# Reading an antibody interface with CutA, change by change

The starting design is an antibody Fv, a VH and a VL domain, set against the divalent-cation tolerance protein CutA from Actinomycetes.

Target: MDSDSIGDVIEVSTATGTEQEALELAKQAVKARLAAGAQISGPAKSVFWHLGEFGVGEEWRLVLRTHASRFEPLKAMLVERHPWKNPEVLALRVAAGSSEYLVWITSTVGGAAD

Starting design: VH: EVQLVESGGGLVQPGGSLRLSCAASEFKVSYVNMSWVRQAPGKGLEWVSVILVGGETYYADSVKGRFTISRDNSKNTLYLQMNSLRAEDTGVYYCARDYGGQLDYWGQGTLVTVSS VL: DIQMTQSPSSLSASVGDRVTITCQASQDISDNLNWYQQKPGKAPKLLIFDADKLHTGVPSRFSASGSGTDFTFTISSLQPEDIATYYCHQDYTDIRTFGQGTRLEIK

This is the structural model for those sequences.
């Protein structure tokens, strides 16, 4: 494991209309080893445009920690399994973290060889 | 529609080898975990092996050391290499898409018969 | 490996009956338990995942419950098309295991 591999850790976010939906996606992603861990927070207010209408709603935020090499498979799983047609699936690069934690993420989702 | 098609089954003598194939459509085998499950004639389901997205593999004790699961992402195909075959390996072999253990799509199976 | 024991091995019931199948794990598996239906000559079909969640398109007469080591699968009102063998399946570990199956027949 080298620093370039560790530096490719990402945080992937999505949101759902219920806490249970977020939990189901989180469990699927972690059990499939597409993410090392997940956090769910909410409820949160959302403000948006949908089909030309201004809306205010309630949602639960799901944050998944994984390696950049898992982004495309994780995105595919989220899009297929998400209850919404066009769900949020955004990745943010982790700029830094404690070395043992970053190694744990990388090794959990498929090992350093990826 | 998601489809999984197994092939490569047949009659083989004890101690022989056989390679099963599972062609997938409408999803990439590189994006999901994939499992093999077998069923002896008149018997229940027995999980055989899984390959994870990252390439890590796991096997049932009954086949460990003799079977190797693999995939060719360019052909979108899952494989099961079966060596040192025994009579008790006889059965229908299914491939299945495996989302953390949820086997949500299955092929129709291919029959392997190990007999003198 | 985690052993999964189903009960009963077979049962026969009338259309409209409530049918219950149980599954016991050799260790605590939390809610990591799935149920599959296999009709004669067909591949298995996922019915229930995470102990109690219905897979998409599964009729509401099917339900399940349990956590830890003891799990129950129920058909609230048996229909003729429910003739099949039913399997529990643990996915708590990467080495999955199935129960031995329960063959359900209609009287």
């Amino acid at each position: 494991m080298d620093s370039d591999s560790i530096g490719d850790v990402i945080e992937v976010s999505t949101a759902t209309g219920t806490e249970q939906e977020a939990l189901e996606l989180a469990k699927q992603a972690v059990k499939a080893r597409l993410a090392a861990g997940a956090q769910i927070s909410g409820p949160a207010k959302s403000v948006f445009w949908h089909l030309g209408e201004f809306g205010v709603g309630e949602e639960w935020r799901l944050v998944l920690r994984t390696h950049a090499s898992r982004f495309e498979p994780l995105k595919a799983m989220l899009v297929e399994r998400h209850p919404w047609k066009n769900p949020e699936v955004l990745a943010l690069r982790v700029a830094a973290g404690s070395s043992e934690y970053l190694v744990w993420i990388t090794s959990t989702v498929g090992g350093a060889a990826d | 529609e998601v489809q999984l098609v197994e092939s490569g089954g047949g009659l083989v003598q004890p101690g022989g080898s056989l390679r099963l194939s599972c062609a997938a459509s409408e999803f990439k085998v590189s994006y999901v975990n994939m499992s093999w499950v077998r069923q002896a004639p008149g018997k229940g389901l027995e999980w055989v092996s899984v390959i994870l997205v990252g390439g890590e593999t796991y096997y049932a004790d009954s086949v460990k050391g003799r079977f190797t699961i693999s995939r060719d992402n360019s052909k979108n195909t899952l494989y099961l290499q079966m060596n040192s075959l025994r009579a008790e390996d006889t059965g229908v072999y299914y491939c299945a898409r495996d989302y953390g253990g949820q086997l949500d799509y299955w092929g129709q199976g291919t029959l392997v018969t190990v007999s003198s | 490996d985690i052993q999964m024991t189903q009960s009963p091995s077979s049962l026969s019931a009338s259309v409209g009956d409530r049918v219950t199948i149980t599954c016991q794990a050799s260790q605590d598996i939390s809610d990591n338990l799935n149920w599959y239906q296999q009709k004669p000559g067909k591949a298995p079909k996922l019915l229930i995942f995470d102990a109690d969640k219905l897979h998409t398109g599964v009729p509401s007469r099917f339900s399940a419950s349990g956590s830890g080591t003891d799990f129950t699968f129920t058909i609230s009102s048996l229909q003729p098309e429910d003739i099949a063998t039913y399997y529990c399946h643990q996915d708590y570990t990467d080495i999955r295991t199935f129960g031995q199956g329960t063959r359900l027949e209609i009287k």

Numbering is sequential along each chain, and binder residues are marked VH or VL. Every effect comes from comparing modelled complexes, so structures and outcomes alike are computed rather than measured.

VL meets a charged surface. VL D31 and D50 form salt bridges with target K27, VL D91 with target K31, and VL D94 with target R33. VL N32 hydrogen-bonds to target K31, and VL K53 rests against target E24.

VH supplies most of the packing: VH Y31 on target E72, P73 and A76, VH L52 on target R33, VH V53 on target L34 and P73, and VH Y99 on target M77 and R81. VH N33 hydrogen-bonds to the backbone of target A32. VH R97 and D104 pair with target E80 and R81 respectively, each also lying near a like charge.

Each trial modifies the incumbent, the best design so far.

## Trial 1

If VH L52K + VL D31Y were made, binding would probably be severely compromised. The model cannot place the variant reliably, so explanations rest on the old contacts. Lysine in CDR-H2 would put a positive charge beside target R33, where leucine packs, and tyrosine in CDR-L1 cannot keep the salt bridge to target K27. Either could be responsible.

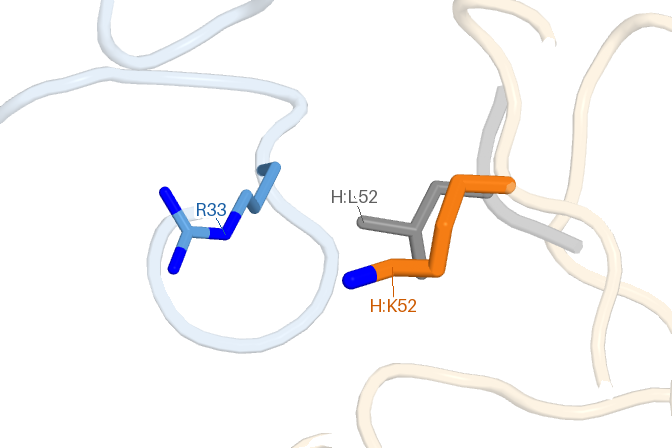
VH L52K beside target R33, with the old side chain gray, the new one orange and target residues blue. In every panel, a dashed line is a polar contact in that particular model; a bond that most other predictions lack is treated as absent in the text.

## Trial 2

One would expect VH Y31D + VL D91E + VL Y92K to bind more weakly than the incumbent. The short aspartate in CDR-H1 still touches target P73 and A76 but loses E72, whose charge it shares. VL E91 keeps the bridge to target K31, and VL 92 has no stable contact before or after. VH 31 is thus the likeliest culprit.

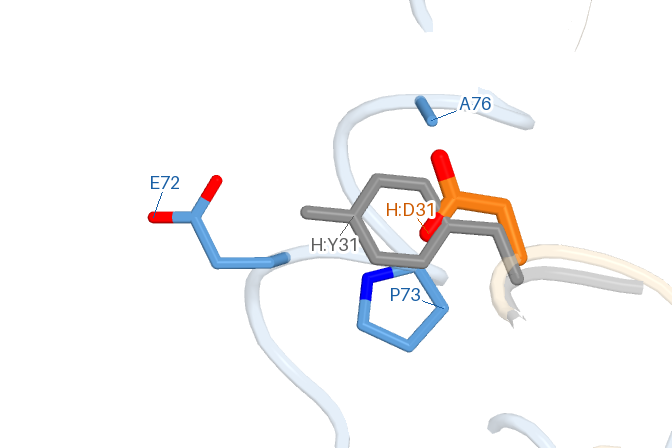
VH Y31D with target E72, P73 and A76.

## Trial 3

The VH G54A + VH Y99L + VH Q102N mutant should bind about as the incumbent does. The new methyl in CDR-H2 reaches target G110, and VL D50 gains a bridge to target K31. Against this, leucine gives up the tyrosine's packing on target M77 and R81, VH N102 has no lasting contact, and VH V53 leaves target P73. Gains and losses may cancel, and the starting design stays.

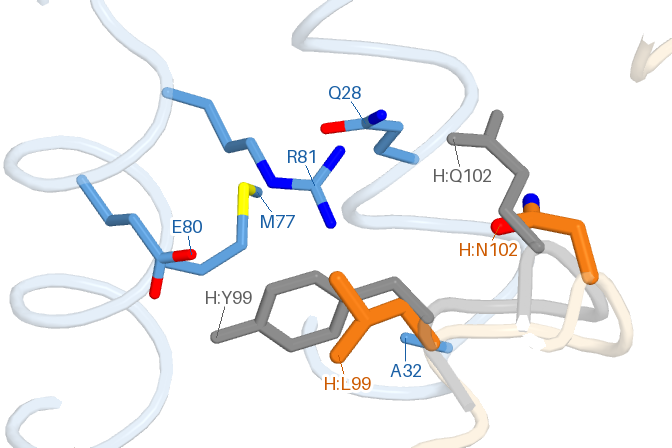
VH Y99L + VH Q102N with target Q28, A32, M77, E80 and R81.

## Trial 4

With VH D104A + VL K53I, binding would probably be essentially untouched. Alanine removes both an attraction to target R81 and a repulsion from target E80, which may offset each other. Isoleucine in CDR-L2 packs on target E24 as lysine does, suggesting that the positive charge contributes little. Neither change is kept.

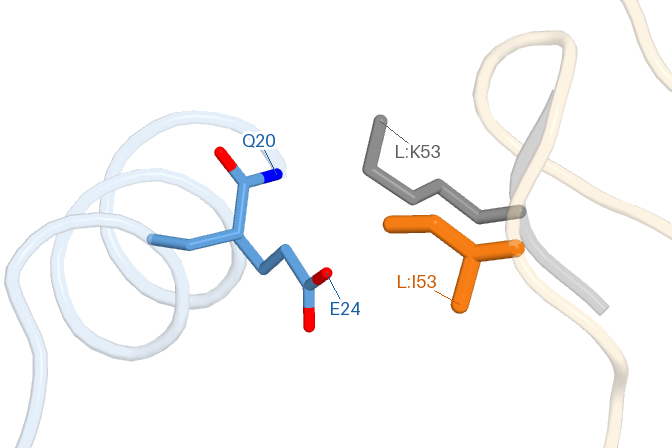
VL K53I with target Q20 and E24.

## Trial 5

One would expect VH S30Q + VH Y99N + VH G100D to bind far more weakly. No trustworthy pose emerges. Asparagine removes the ring lying on target M77 and R81, while the other changes enlarge residues that only graze the target. VH G100 sits by target K31 and A32, where a side chain may not fit.

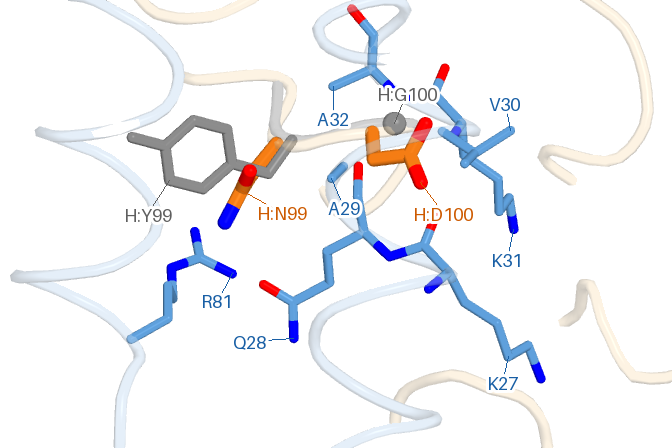
VH Y99N + VH G100D laid onto the earlier pose, with target K27 through A32 and R81.

## Trial 6

The VH G54A + VH Y99F + VH Q102L mutant should bind more avidly than the incumbent. Phenylalanine preserves the packing on target M77 and R81, so the tyrosine hydroxyl appears dispensable. VH A54 reaches target G110 and VL F49 settles on target E24, although VH V53 leaves target P73. VH L102 makes no persistent contact.

Trial 3 shares G54A, so the difference between them lies at VH 99 and 102. A flat ring plausibly covers methionine and arginine better than leucine does. All three changes carry forward.

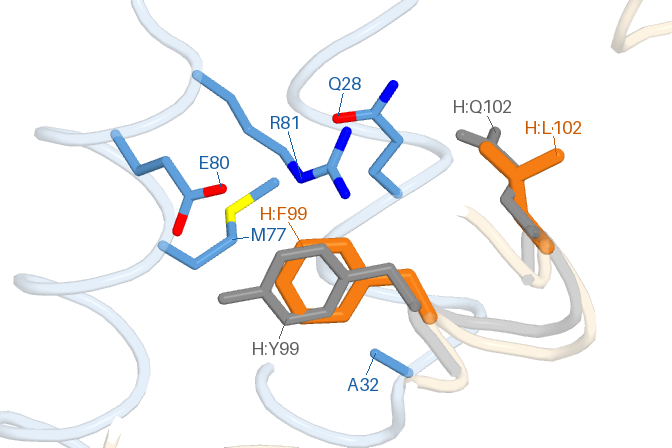
VH Y99F + VH Q102L with target Q28, A32, M77, E80 and R81.

## Trial 7

If VH Y31H + VL D91L were made, binding would probably be compromised. Histidine keeps target P73 and A76 but falls short of E72. Leucine in CDR-L3 reduces the salt bridge with target K31 to a glancing touch. VH V53 also trades target R70 for P73. Lost reach and lost charge pairing may both contribute.

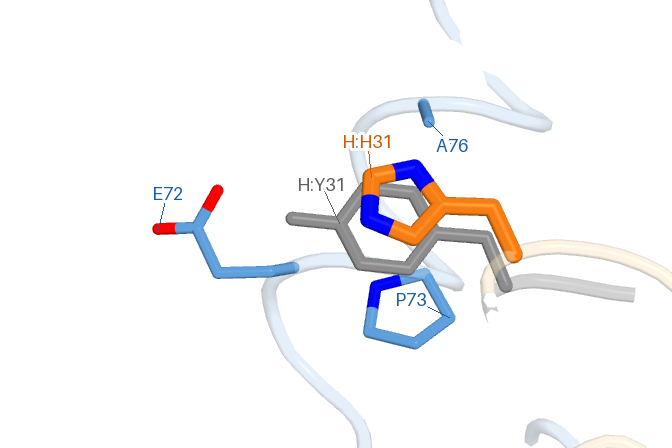
VH Y31H with target E72, P73 and A76.

## Trial 8

One would expect VH Y31E + VL D50Q to bind much more weakly. Glutamate retains only target P73, perhaps repelled by E72, and neutral glutamine loses the bridge to target K27. The whole pose shifts, breaking the hydrogen bond from VH N33 and the packing of VH V53 on target L34 and VH A54 on target G110. New contacts, including VH F99 on target A32 and L34, apparently do not compensate.

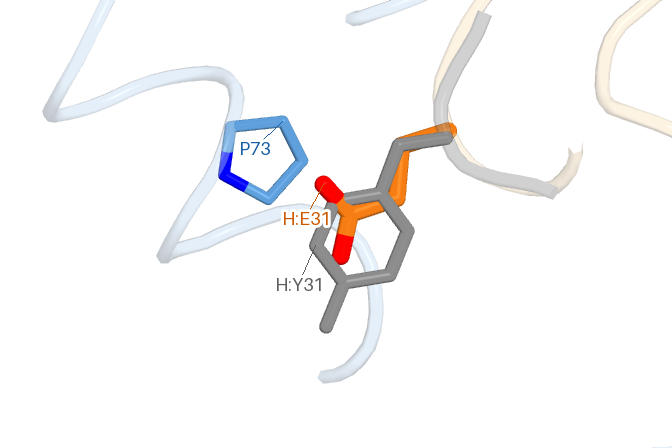
VH Y31E near target P73, with the old binder laid onto the new pose.

## Trial 9

The VH Y31D + VH A54G mutant should bind less avidly than the incumbent. Aspartate holds only target P73, glycine gives up the packing on target G110, and VL K53 replaces VL F49 against target E24. An acid at VH 31 again accompanies a decline, though never as the sole change.

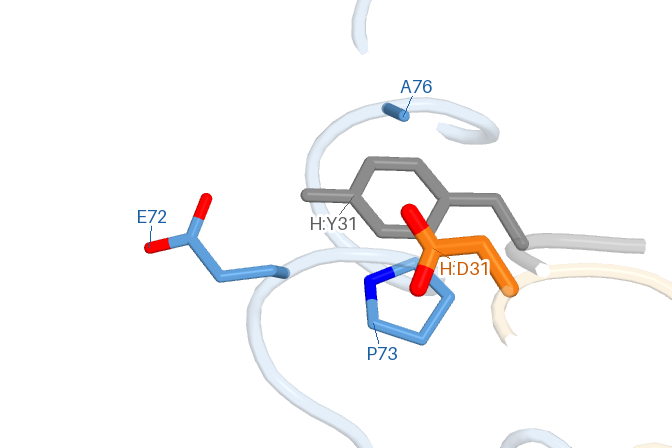
VH Y31D with target E72, P73 and A76.

## Trial 10

With VH Y31L + VL N32Q + VL D94A, binding would probably suffer greatly. The model settles on no dependable arrangement. Leucine has less reach than tyrosine, the longer glutamine may misplace the hydrogen bond to target K31, and alanine cannot pair with target R33. These effects cannot be separated.

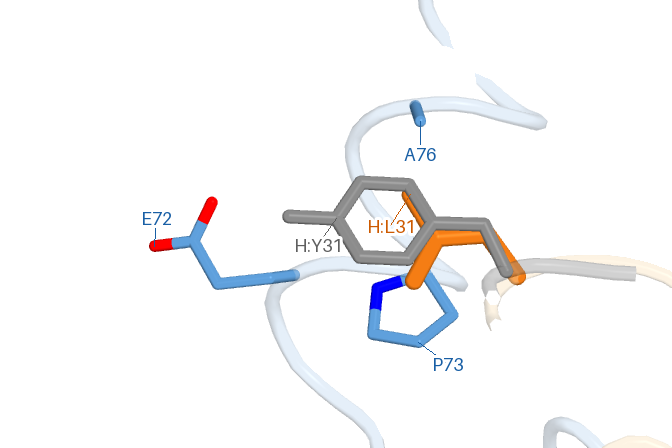
VH Y31L laid onto the earlier pose, with target E72, P73 and A76.

## Trial 11

One would expect VH Y31M + VL K53S to bind more tightly than the incumbent. Methionine loses target A76 but keeps E72 and P73, and VH V53 regains target P73. Long, flexible and uncharged, methionine may follow this helical surface where shorter or acidic residues cannot. Serine only brushes target Q20 and E24, whereas the incumbent's lysine packs on Q20. Neither change can be credited alone, and both carry forward.

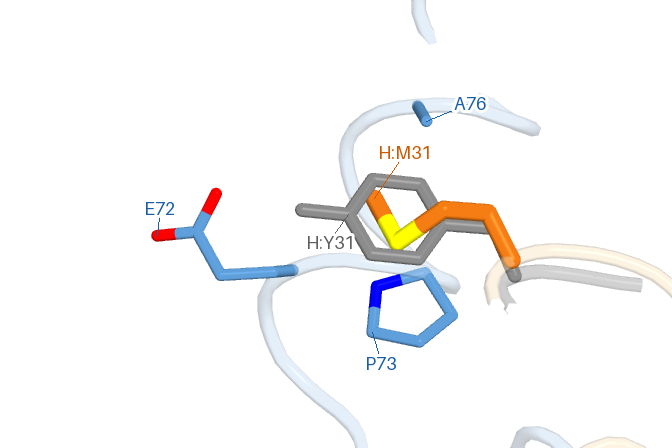
VH Y31M with target E72, P73 and A76.

## Trial 12

The VH G100N + VL D94T mutant should bind far less avidly. Its placement is too uncertain to show contacts. Asparagine may crowd target K31 and A32 or strain CDR-H3, since glycine allows backbone shapes that other residues resist. Threonine removes the charge that pairs with target R33. Both positions also figure in earlier large losses.

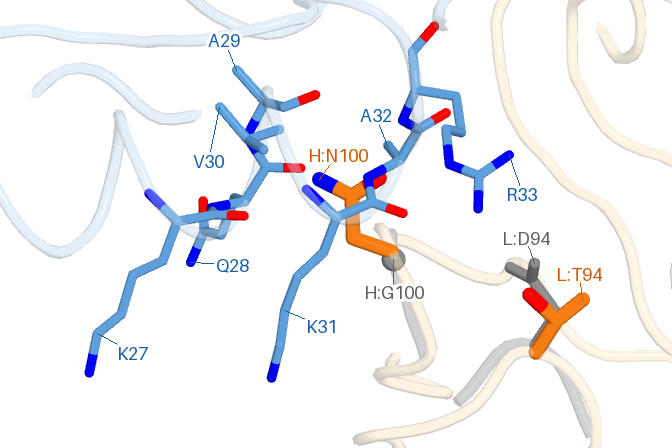
VH G100N + VL D94T laid onto the earlier pose, with target K27 through R33.

## Trial 13

If VH V53D + VL D50Q were made, binding would probably be badly compromised. No reliable complex is predicted. Valine lies against target L34, R70 and P73, and burying a carboxylate beside leucine and proline is likely costly despite the nearby arginine. VL D50Q also removes a partner for target K27, as in trial 8.

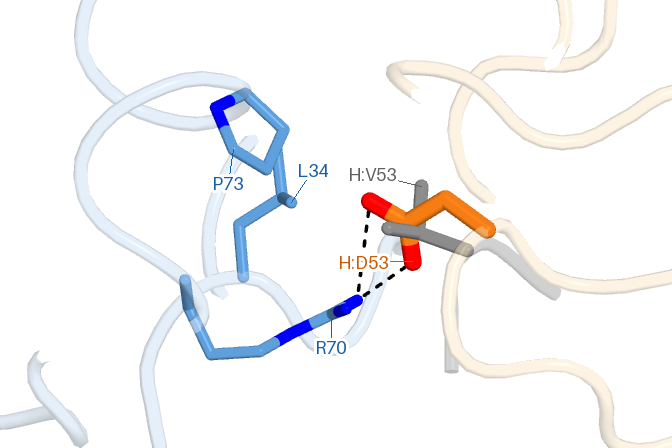
VH V53D with target L34, R70 and P73.

## Trial 14

One would expect VH N33H + VL D94E to bind far more weakly. Glutamate preserves the bridge to target R33. Histidine packs on target A32 and R33, but the backbone hydrogen bond moves from target A32 to K31. Around it, VH M31 loses target E72, VH L52 loses target R33, and VH V53 loses target L34. The bulkier ring seems to wedge its neighbours away, so a residue can gain contacts while the interface deteriorates.

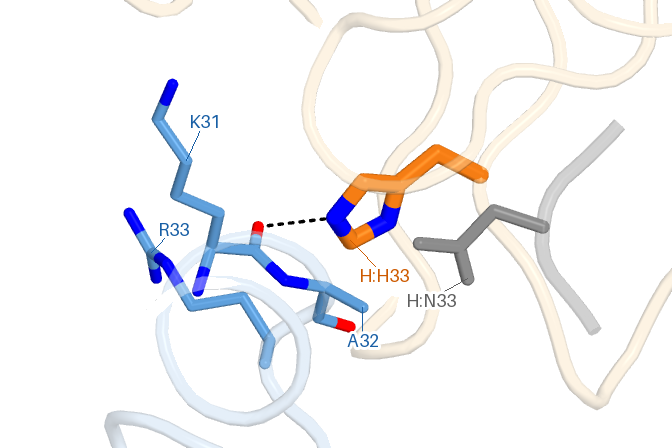
VH N33H with target K31, A32 and R33.

## Trial 15

The VH Y58P + VL D91F mutant should bind much less avidly. Phenylalanine packs on target K31 but cannot balance its charge. Proline loses the tyrosine's light touch on target R33 and may distort CDR-H2, since VH L52 also leaves that arginine. As in trial 7, a hydrophobic VL 91 accompanies a loss.

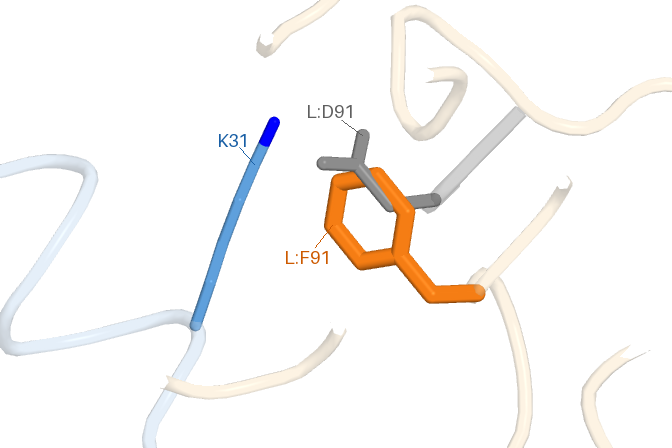
VL D91F with target K31.

## Trial 16

With VH Y58Q + VH R97A, binding would probably be improved. Neither new residue holds a contact. Alanine sacrifices the salt bridge to target E80 but removes a positive charge near target R81. VH F99 and Y105 now pack on target E80, VH Y105 also hydrogen-bonds to it, and VH D104 no longer sits near its like charge. The arginine may have obstructed a better arrangement, though Y58Q could contribute. Both changes carry forward.

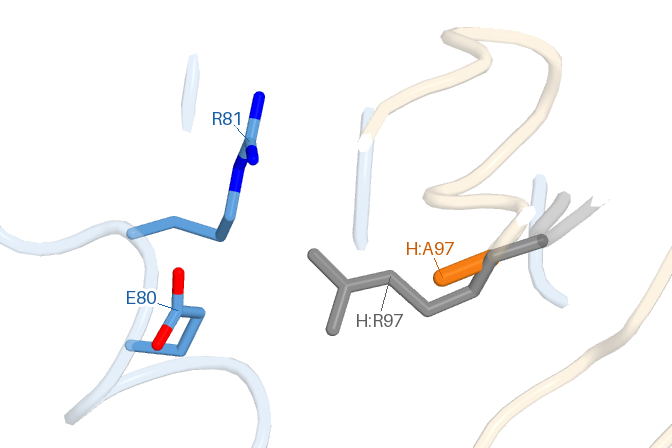
VH R97A with target E80 and R81.

## Trial 17

One would expect VH A54G + VL S53K + VL I95V to bind far more weakly. In this incumbent, VL S53 hydrogen-bonds to target E24, and lysine replaces that bond with packing on target Q20 and E24. Glycine loses faint contacts with target V109 and G110, while VL 95 has no regular contact either way. The lost hydrogen bond may matter, but these modest differences do not fully explain so large a drop.

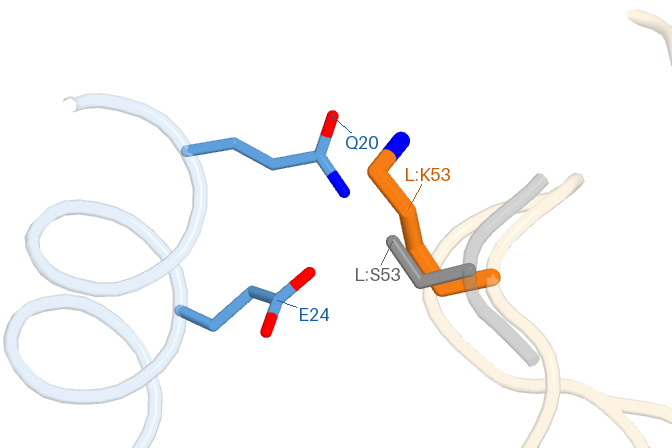
VL S53K with target Q20 and E24.

## The resulting design

The best design is that of trial 16, predicted to bind far better than the start, with a confidently modelled interface. It carries VH Y31M + VH G54A + VH Y58Q + VH R97A + VH Y99F + VH Q102L + VL K53S.

Final design: VH: EVQLVESGGGLVQPGGSLRLSCAASEFKVSMVNMSWVRQAPGKGLEWVSVILVAGETQYADSVKGRFTISRDNSKNTLYLQMNSLRAEDTGVYYCAADFGGLLDYWGQGTLVTVSS VL: DIQMTQSPSSLSASVGDRVTITCQASQDISDNLNWYQQKPGKAPKLLIFDADSLHTGVPSRFSASGSGTDFTFTISSLQPEDIATYYCHQDYTDIRTFGQGTRLEIK

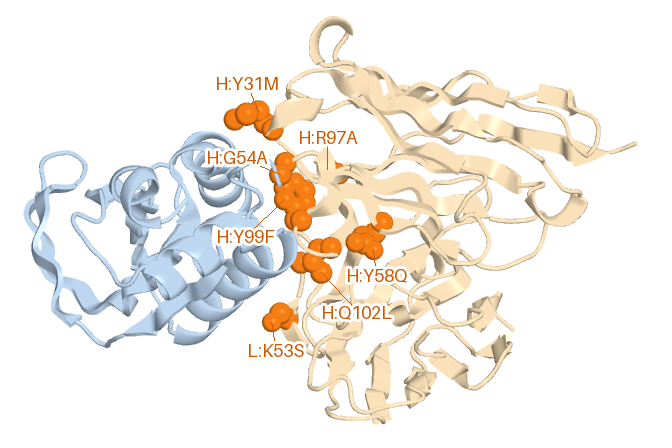
The final complex, with the target pale blue, the binder pale orange and side chains that differ from the start as orange spheres.

## What this target wants

Because changes come in groups, these preferences are inferences. The predictions favor acidic partners for the target's basic residues: VL D31 and D50 for K27, VL D91 for K31, and VL D94, joined by VH E56, for R33. Short polar side chains supply hydrogen bonds, from VH N33 to the backbone of target A32, VL N32 to target K27 and K31, and VL S53 to target E24.

Elsewhere they favor uncharged packing: methionine at VH 31 on target E72 and P73, VH L52 on target R33, VH V53 on target L34 and P73, VH L102 on target Q28, and VL F49 on target E24. Around target M77, E80 and R81, they prefer an aromatic VH 99, with a small VH 97 apparently leaving room for VH Y105 to reach E80. Alanine at VH 54 is also favored.

The predictions argue against neutralizing the VL acids, introducing acids at VH 31 or 53, placing lysine at VH 52 or proline at VH 58, and enlarging VH N33 or G100.